Substitutions in a minibinder against a formamidopyrimidine-DNA glycosylase domain

A loop glutamine, flanked by a methionine and a glycine and followed by a strand bearing leucines, marks the middle of this binding site. The target is a formamidopyrimidine-DNA glycosylase catalytic domain-containing protein from Streptosporangiaceae, and the binder is a 63-residue minibinder. All structures and binding changes described here are computed, not measured in the lab.

Target sequence: MPEGHLVHRYADEQHEALAGRVVRATSPQGRFDAGPYDGRVVEGVEALGKHLLYWVEDAPPIHVHLGMQGLFLRYDDPAAGPRKGTRLRPATGDAAFDLIAPARCEPMDERAMAALRAATGPDPLRRDGDRGEAVRRLLATRVPVGATYACPADQHLQAI

Starting binder: QSYLAQLREIYEQYRQYFEYYAYYDPDFPIDEDFLELFEDMLDELEGSDFGEEFRDFLERFLQ

Modelled complex:
């Protein structure tokens, strides 16, 4: 399972490449509805513990949890991909990131959004010292991703 | 960062995890998308120390 520092590195790298830009958003394998995000500006990519959030203009954030096997492959030439098994591919003319085998990749629901807004207020920039923690706690209380595979290994990895 | 360097880093992050669960949970399911990625790229990993370790690991899960 990816360590929290790896998730933060993924977030930093993708923030640098995507923030402030219009992205092409696709799901080559079809297991995520990328349509609402395609052609929109990514406002930022943020790690909250082991969770990744894509903040997208005029759309619900995308919530990603890599789980035990999730990873990203970066392409500096977007024409080189995508791989067919990719869950979500945000891309610009300069870079693409193929998300493979995540445990969770979904729009952040209204309950999680309400908790974030309550913790941070309507202004996304300031006065939010614990916004990330509030959202992370709420997301952690949802039903585990991959309900068809309730793998006991998740609990052991989190003890590490 | 080269493509092989990306694969090496990913393998190093995940190998201890897979070795642990191969020992304690031999029925541990490997995601097909993850498996396909590394099967397609084994030729590019061939000849490296970690490539051989990962090949041996995959063989245990492929039967």
């Amino acid at each position: 399972m990816p360590e929290g520092h790896l998730v933060h590195r993924y977030a930093d790298e993708q923030h640098e490449a995507l923030a402030g830009r219009v992205v092409r958003a696709t799901s080559p394998q079809g297991r995520f509805d990328a349509g609402p995000y395609d052609g929109r500006v990514v406002e930022g990519v943020e790690a909250l513990g082991k969770h990744l959030l894509y903040w997208v203009e005029d759309a619900p954030p995308i919530h990603v949890h890599l789980g035990m096997q999730g990873l990203f492959l970066r392409y500096d030439d977007p024409a080189a991909g995508p791989r067919k098994g990719t869950r979500l591919r945000p891309a610009t003319g300069d870079a693409a990131f193929d998300l493979i085998a995540p445990a969770r990749c979904e729009p952040m629901d209204e309950r999680a959004m309400a908790a974030l807004r309550a913790a941070t207020g309507p202004d996304p920039l300031r006065r939010d010292g614990d916004r990330g923690e509030a959202v992370r706690r709420l997301l952690a209380t949802r039903v585990p991703v991959g309900a068809t595979y309730a793998c006991p290994a998740d609990q052991h990895l989190q003890a590490i | 960062q080269s493509y092989l360097a990306q694969l090496r880093e990913i393998y190093e992050q995940y190998r201890q995890y897979f070795e642990y669960y191969a020992y304690y949970d031999p029925d541990f399911p490997i995601d097909e998308d993850f498996l396909e990625l590394f099967e397609d790229m084994l030729d590019e990993l061939e000849g490296s120390d970690f490539g051989e370790e990962f090949r041996d690991f995959l063989e245990r899960f492929l039967q």

The binder meets the target with helix 1, helix 2 and the loop between them. Each step makes substitutions in the parent sequence, meaning the best binder so far, and is compared with it.

The first step is Asp31→Thr/Phe34→Arg, which is predicted to hurt binding badly. In the parent sequence, loop residue Asp31 hydrogen-bonds through its backbone to target Gln69 and touches target Ala101, while Phe34 in helix 2 rests on target Gln69 and Leu71. The variant cannot be placed reliably. A charge beside that leucine may be costly, but the two substitutions are not separated.

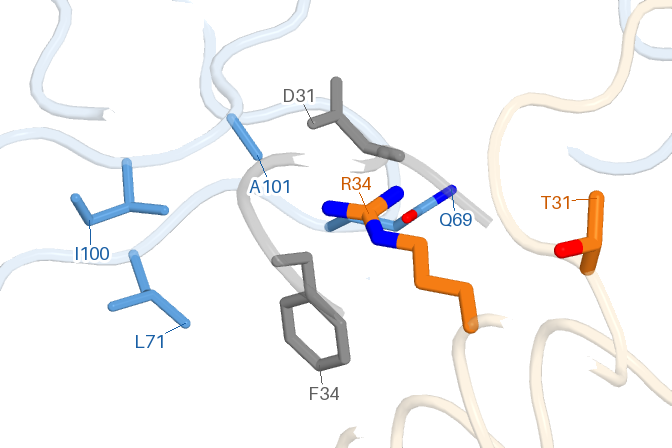
Asp31→Thr/Phe34→Arg overlaid on the parent pose, with old side chains gray, new ones orange, and target Gln69, Leu71, Ile100 and Ala101 blue. Throughout, dashed lines are the polar contacts of just the one model drawn; a bond that most other predictions lack is treated as absent in the text.

For Phe28→Met, the computed consequence for complex formation is little difference. This loop position keeps touching target Met68 and lets go of target Gln69, which binder Tyr17 picks up. The ring appears dispensable, though the parent sequence retains it.

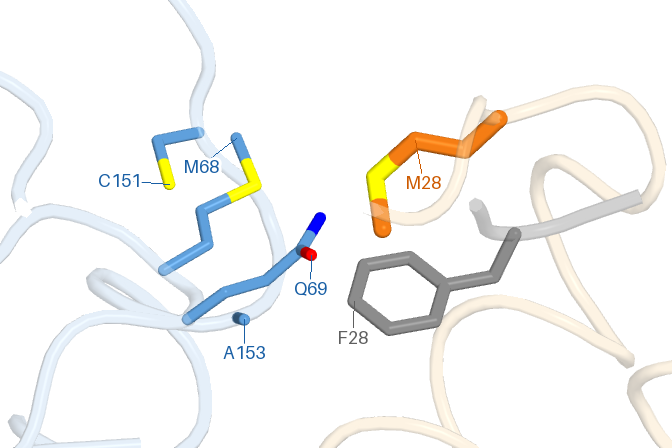
Phe28→Met beside target Met68, Gln69, Cys151 and Ala153.

Tyr3→Leu improves predicted affinity. Near the start of helix 1, the tyrosine only grazes target Leu73 and Arg83, whereas leucine settles against target Leu73 and Tyr75. A smaller nonpolar side chain probably fits this hydrophobic stretch of strand better. Binder Gln13 loses contact with target Leu6, but Leu3 is carried forward.

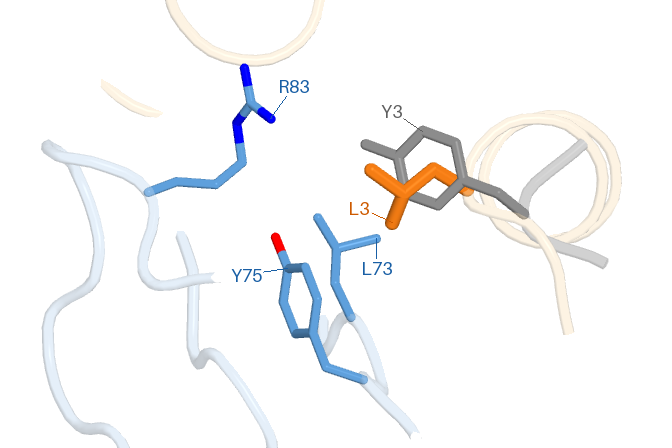
Tyr3→Leu with target Leu73, Tyr75 and Arg83.

The sequence containing Tyr14→His is expected to bind about as tightly as its parent. In helix 1, the tyrosine hydrogen-bonds to the backbone of target Gly70. Histidine bonds instead to the backbone of target Met68 and leans on target Gln69, apparently an even trade. Tyr14 stays.

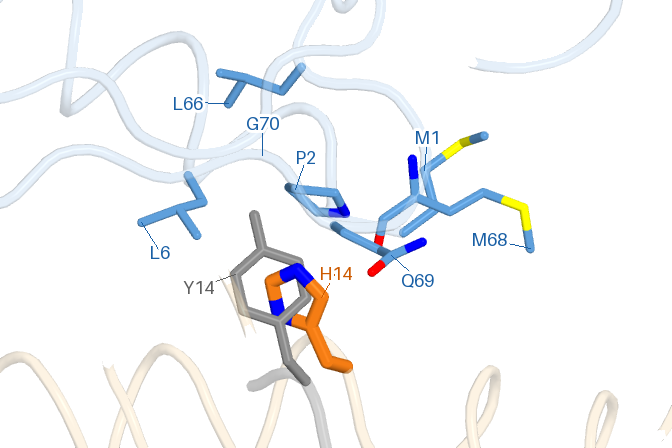
Tyr14→His near target Met68, Gln69 and Gly70.

The Tyr14→Phe/Tyr21→Met/Phe34→Leu variant is modelled to bind far more strongly and becomes the parent sequence. Lacking the hydroxyl, Phe14 gives up the bond to target Gly70 and lies against target Gln69 and Leu71. Tyr21 touches target Met68, Ala150 and Pro152 and bonds to the backbone of target Cys151, while Met21 finds no lasting partner here. Leu34 keeps target Gln69 but leaves Leu71. Better nonpolar packing at position 14 could contribute, but no single substitution can be credited.

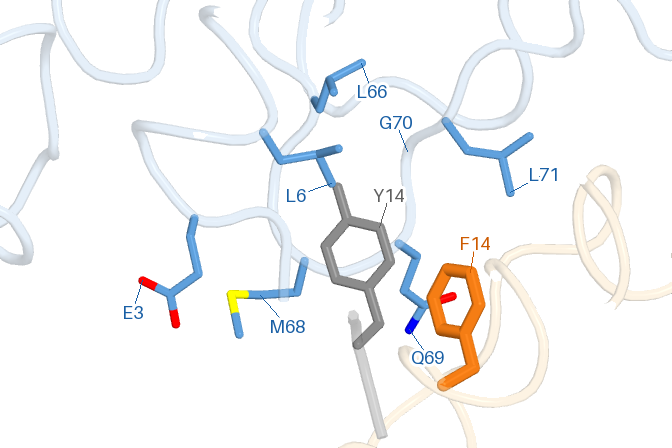
Tyr14→Phe among target Leu6, Met68, Gln69, Gly70 and Leu71.

Relative to this parent sequence, Leu34→Glu seems to strongly disfavor complex formation in the prediction. Leucine sits against target Gln69, and with glutamate no dependable binding arrangement emerges. The likely cause is the cost of drawing a carboxylate out of water into a largely nonpolar spot. Leu34 remains.

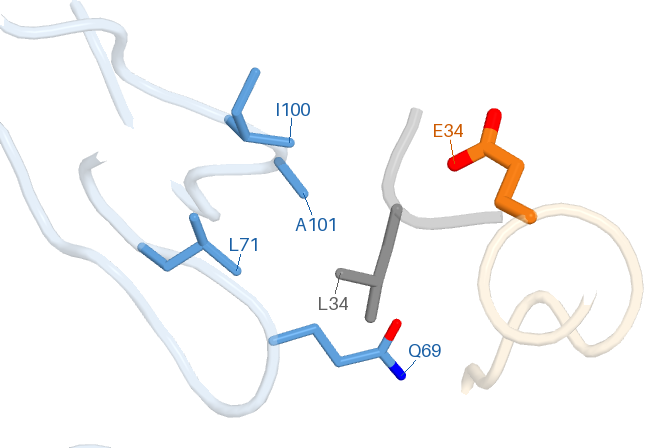
Leu34→Glu overlaid on the parent pose, with target Gln69, Leu71, Ile100 and Ala101.

Next comes Gln6→Glu/Tyr17→Ala/Glu36→Tyr, which is predicted to hurt binding greatly and is dropped. Glu6 loses the glutamine's hydrogen bond to the backbone of target Arg74. Ala17 only brushes target Met68, where tyrosine covers target Met1, Met68 and Gln69. In helix 2, Tyr36 replaces a salt bridge to target Lys84 with packing on that lysine and target Gly85. Binder Glu9 also loses its salt bridge to target Arg9, so several losses may add up.

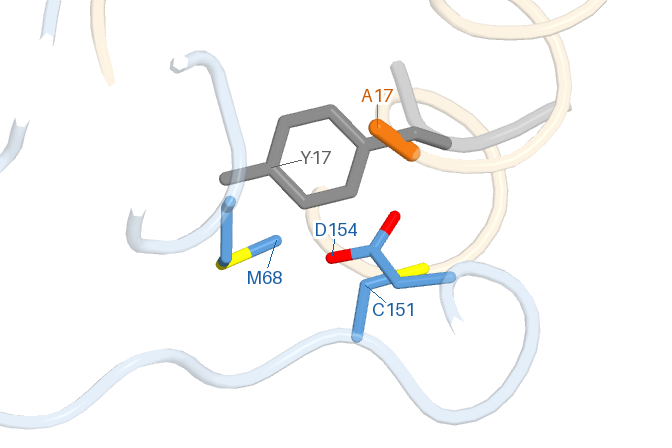
Tyr17→Ala with target Met68, Cys151 and Asp154, the parent binder overlaid on the variant's pose.

For Phe14→His/Ile30→Val, the computed consequence is weaker binding, and neither is kept. Histidine touches target Gln69 and bonds to its backbone but gives up the phenylalanine's contact with target Leu71. Loop position 30 scarcely reaches the target either way. Lost hydrophobic packing is a plausible cause, though valine could also affect the binder's own loop.

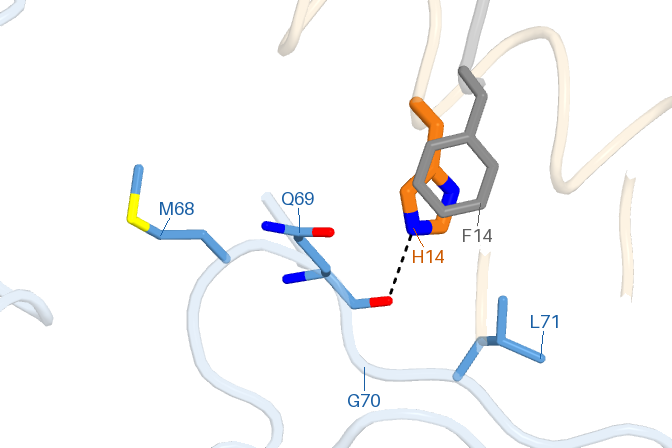
Phe14→His beside target Met68, Gln69, Gly70 and Leu71.

Ile10→Thr sharply weakens predicted affinity and is discarded. From helix 1, isoleucine spans target Leu71 and Leu73, while threonine reaches only Leu71. Binder Leu3 picks up target Leu73 without making good the loss. This isolated change suggests that the strand's leucines need a larger, fully nonpolar partner.

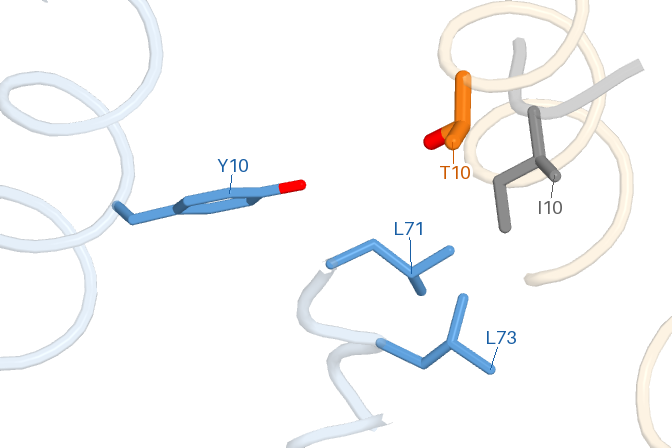
Ile10→Thr facing target Tyr10, Leu71 and Leu73.

The sequence containing Gln6→Ile/Asp33→Asn is expected to bind much more loosely and is set aside. In the parent sequence, Gln6 bonds to the backbone of target Arg74, and Asp33 in helix 2 hydrogen-bonds to target Gln29 and pairs with target Arg31. Isoleucine has no polar group and asparagine no charge, so either could matter. The variant's placement is too uncertain to read new contacts.

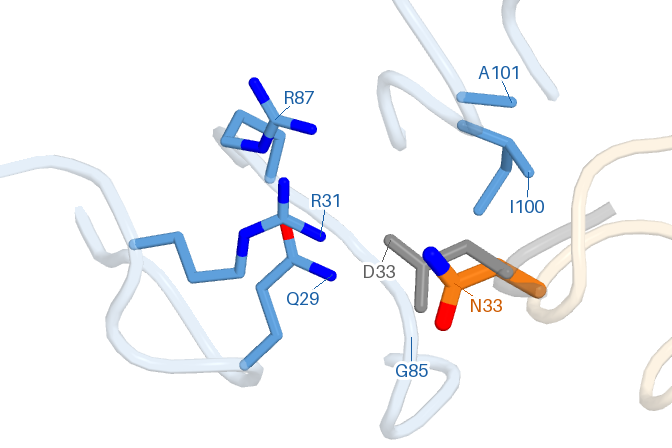
Asp33→Asn near target Gln29, Arg31, Arg87 and Ala101.

The Asp31→Leu variant is modelled to bind less strongly than the parent sequence, so Asp31 stays. Leucine preserves the backbone hydrogen bond to target Gln69 and the contact with target Ala101, and even adds packing against that glutamine. The contacts do not explain the decline.

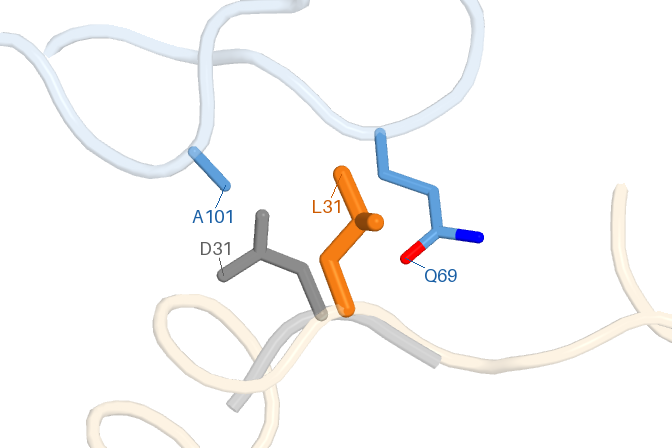
Asp31→Leu with target Gln69 and Ala101.

Relative to the parent sequence, Asp33→Trp/Leu34→Pro is predicted to heavily disfavor complex formation and is not adopted. No trustworthy pose results. Tryptophan removes the carboxylate that engages target Gln29 and Arg31, while proline replaces the leucine on target Gln69 and may distort helix 2.

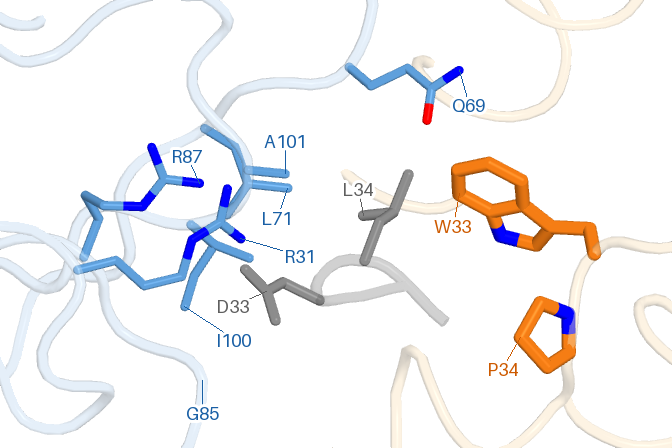
Asp33→Trp/Leu34→Pro overlaid on the parent pose, with target Arg31, Gln69, Leu71 and Arg87.

Consider Gln6→Glu/Asp31→Glu. It hurts computed binding severely and is dropped. Glu6 loses the hold on target Arg74, while Glu31 keeps the backbone bond to target Gln69 but leaves target Ala101. The binder shifts, parting its Glu9 from target Arg9 and its Ile10 from target Leu71. Unlike glutamine, a glutamate side chain cannot donate a hydrogen bond, which may matter, although position 6 is not tested alone.

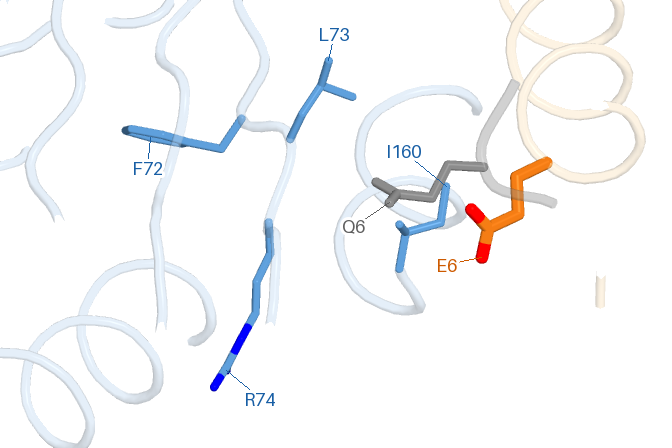
Gln6→Glu beside target Phe72, Leu73 and Arg74.

For Glu9→Arg/Phe14→Gly, the predicted consequence is a large loss of binding, and the parent sequence stands. The salt bridge to target Arg9 gives way to neighboring positive charges, and glycine removes the ring that covers target Gln69 and Leu71. Binder Phe18 and Leu34 take up those contacts, but repulsion, lost packing and a more flexible helix may all count against the variant.

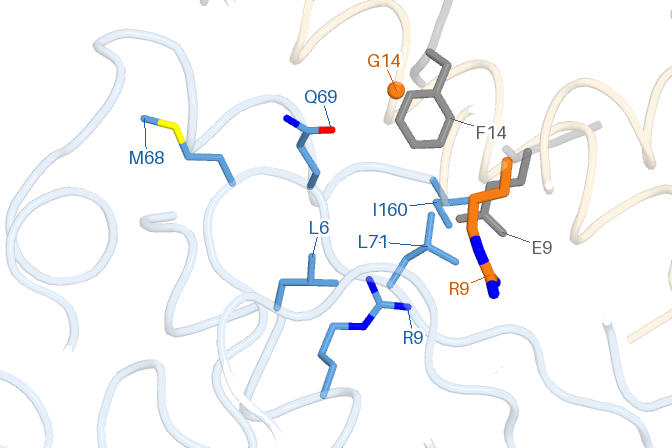
Glu9→Arg/Phe14→Gly with target Leu6, Arg9, Gln69 and Leu71.

Glu9→His/Phe14→Tyr greatly weakens modelled affinity and is discarded. His9 makes no persistent contact in place of the salt bridge to target Arg9. Tyr14 keeps target Gln69 and Leu71 and adds target Met1 and a bond to the backbone of target Gly70. The missing charge pair is a reasonable suspect, but burying the hydroxyl could carry its own cost.

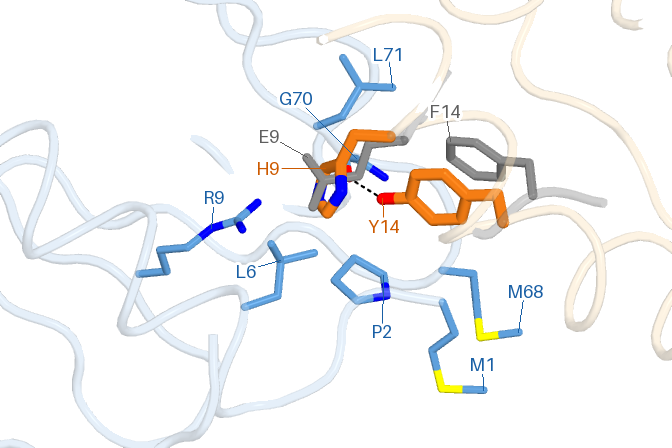
Glu9→His/Phe14→Tyr near target Met1, Arg9, Gly70 and Leu71.

The sequence containing Gln13→Arg/Tyr17→Met is expected to bind more tightly, and both helix 1 substitutions are kept. Gln13 hardly reaches target Leu6, whereas the longer arginine hydrogen-bonds to the backbone of target Met68 and Gly70. Met17 keeps the tyrosine's contact with target Met68 but releases target Met1 and Gln69. Arginine is a good donor to backbone carbonyls, which may explain the gain, though its share is not isolated.

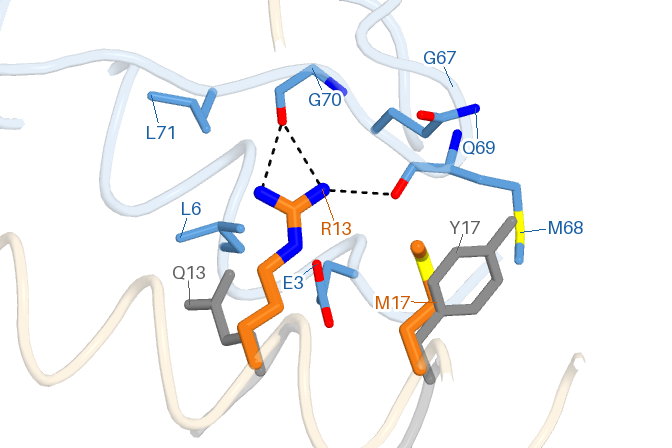
Gln13→Arg/Tyr17→Met with target Leu6, Met68, Gln69 and Gly70.

That variant is the best overall. It carries Tyr3→Leu/Gln13→Arg/Tyr14→Phe/Tyr17→Met/Tyr21→Met/Phe34→Leu and is predicted to bind far better than the start, with a confidently modelled interface.

Final binder: QSLLAQLREIYERFRQMFEYMAYYDPDFPIDEDLLELFEDMLDELEGSDFGEEFRDFLERFLQ

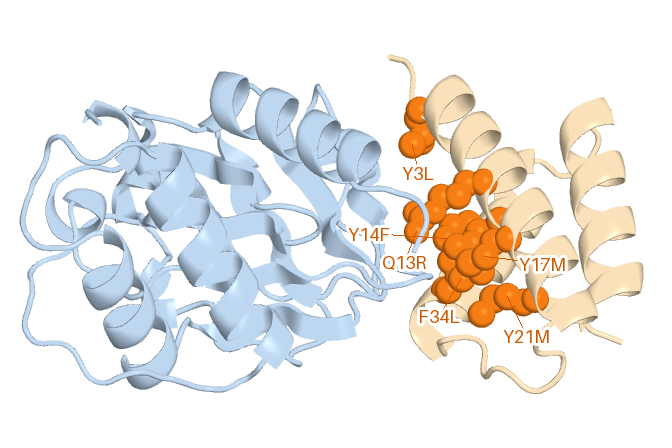
The final complex, with the target pale blue, the binder pale orange, and side chains that differ from the start as orange spheres.

The predictions favor a nonpolar face against target Leu71, Leu73 and Tyr75. The clearest evidence is for binder Ile10 and Leu3, each tested alone, with Phe14 and Leu37 completing the patch. Around target Met68, Gln69 and Gly70, the favored design combines packing from Phe14, Met17, Met21 and Leu34 with hydrogen bonds from the Arg13 side chain and the backbone of Pro29 and Asp31. Binder position 28 tolerates methionine, while position 31 prefers aspartate to leucine.

At the rim, the predictions favor binder Gln6 against the backbone of target Arg74, and acidic side chains opposite the target's arginines: Glu9 for target Arg9, Asp33 for target Arg31 and Arg87, and Asp40 and Glu44 for target Arg83. These preferences rest on combined substitutions or on modelled contacts alone. The predictions argue most directly against a small polar residue at binder position 10 or a charge at 34, and more tentatively against losing the acids at 9 and 33 or placing glycine or proline in the contacting helices.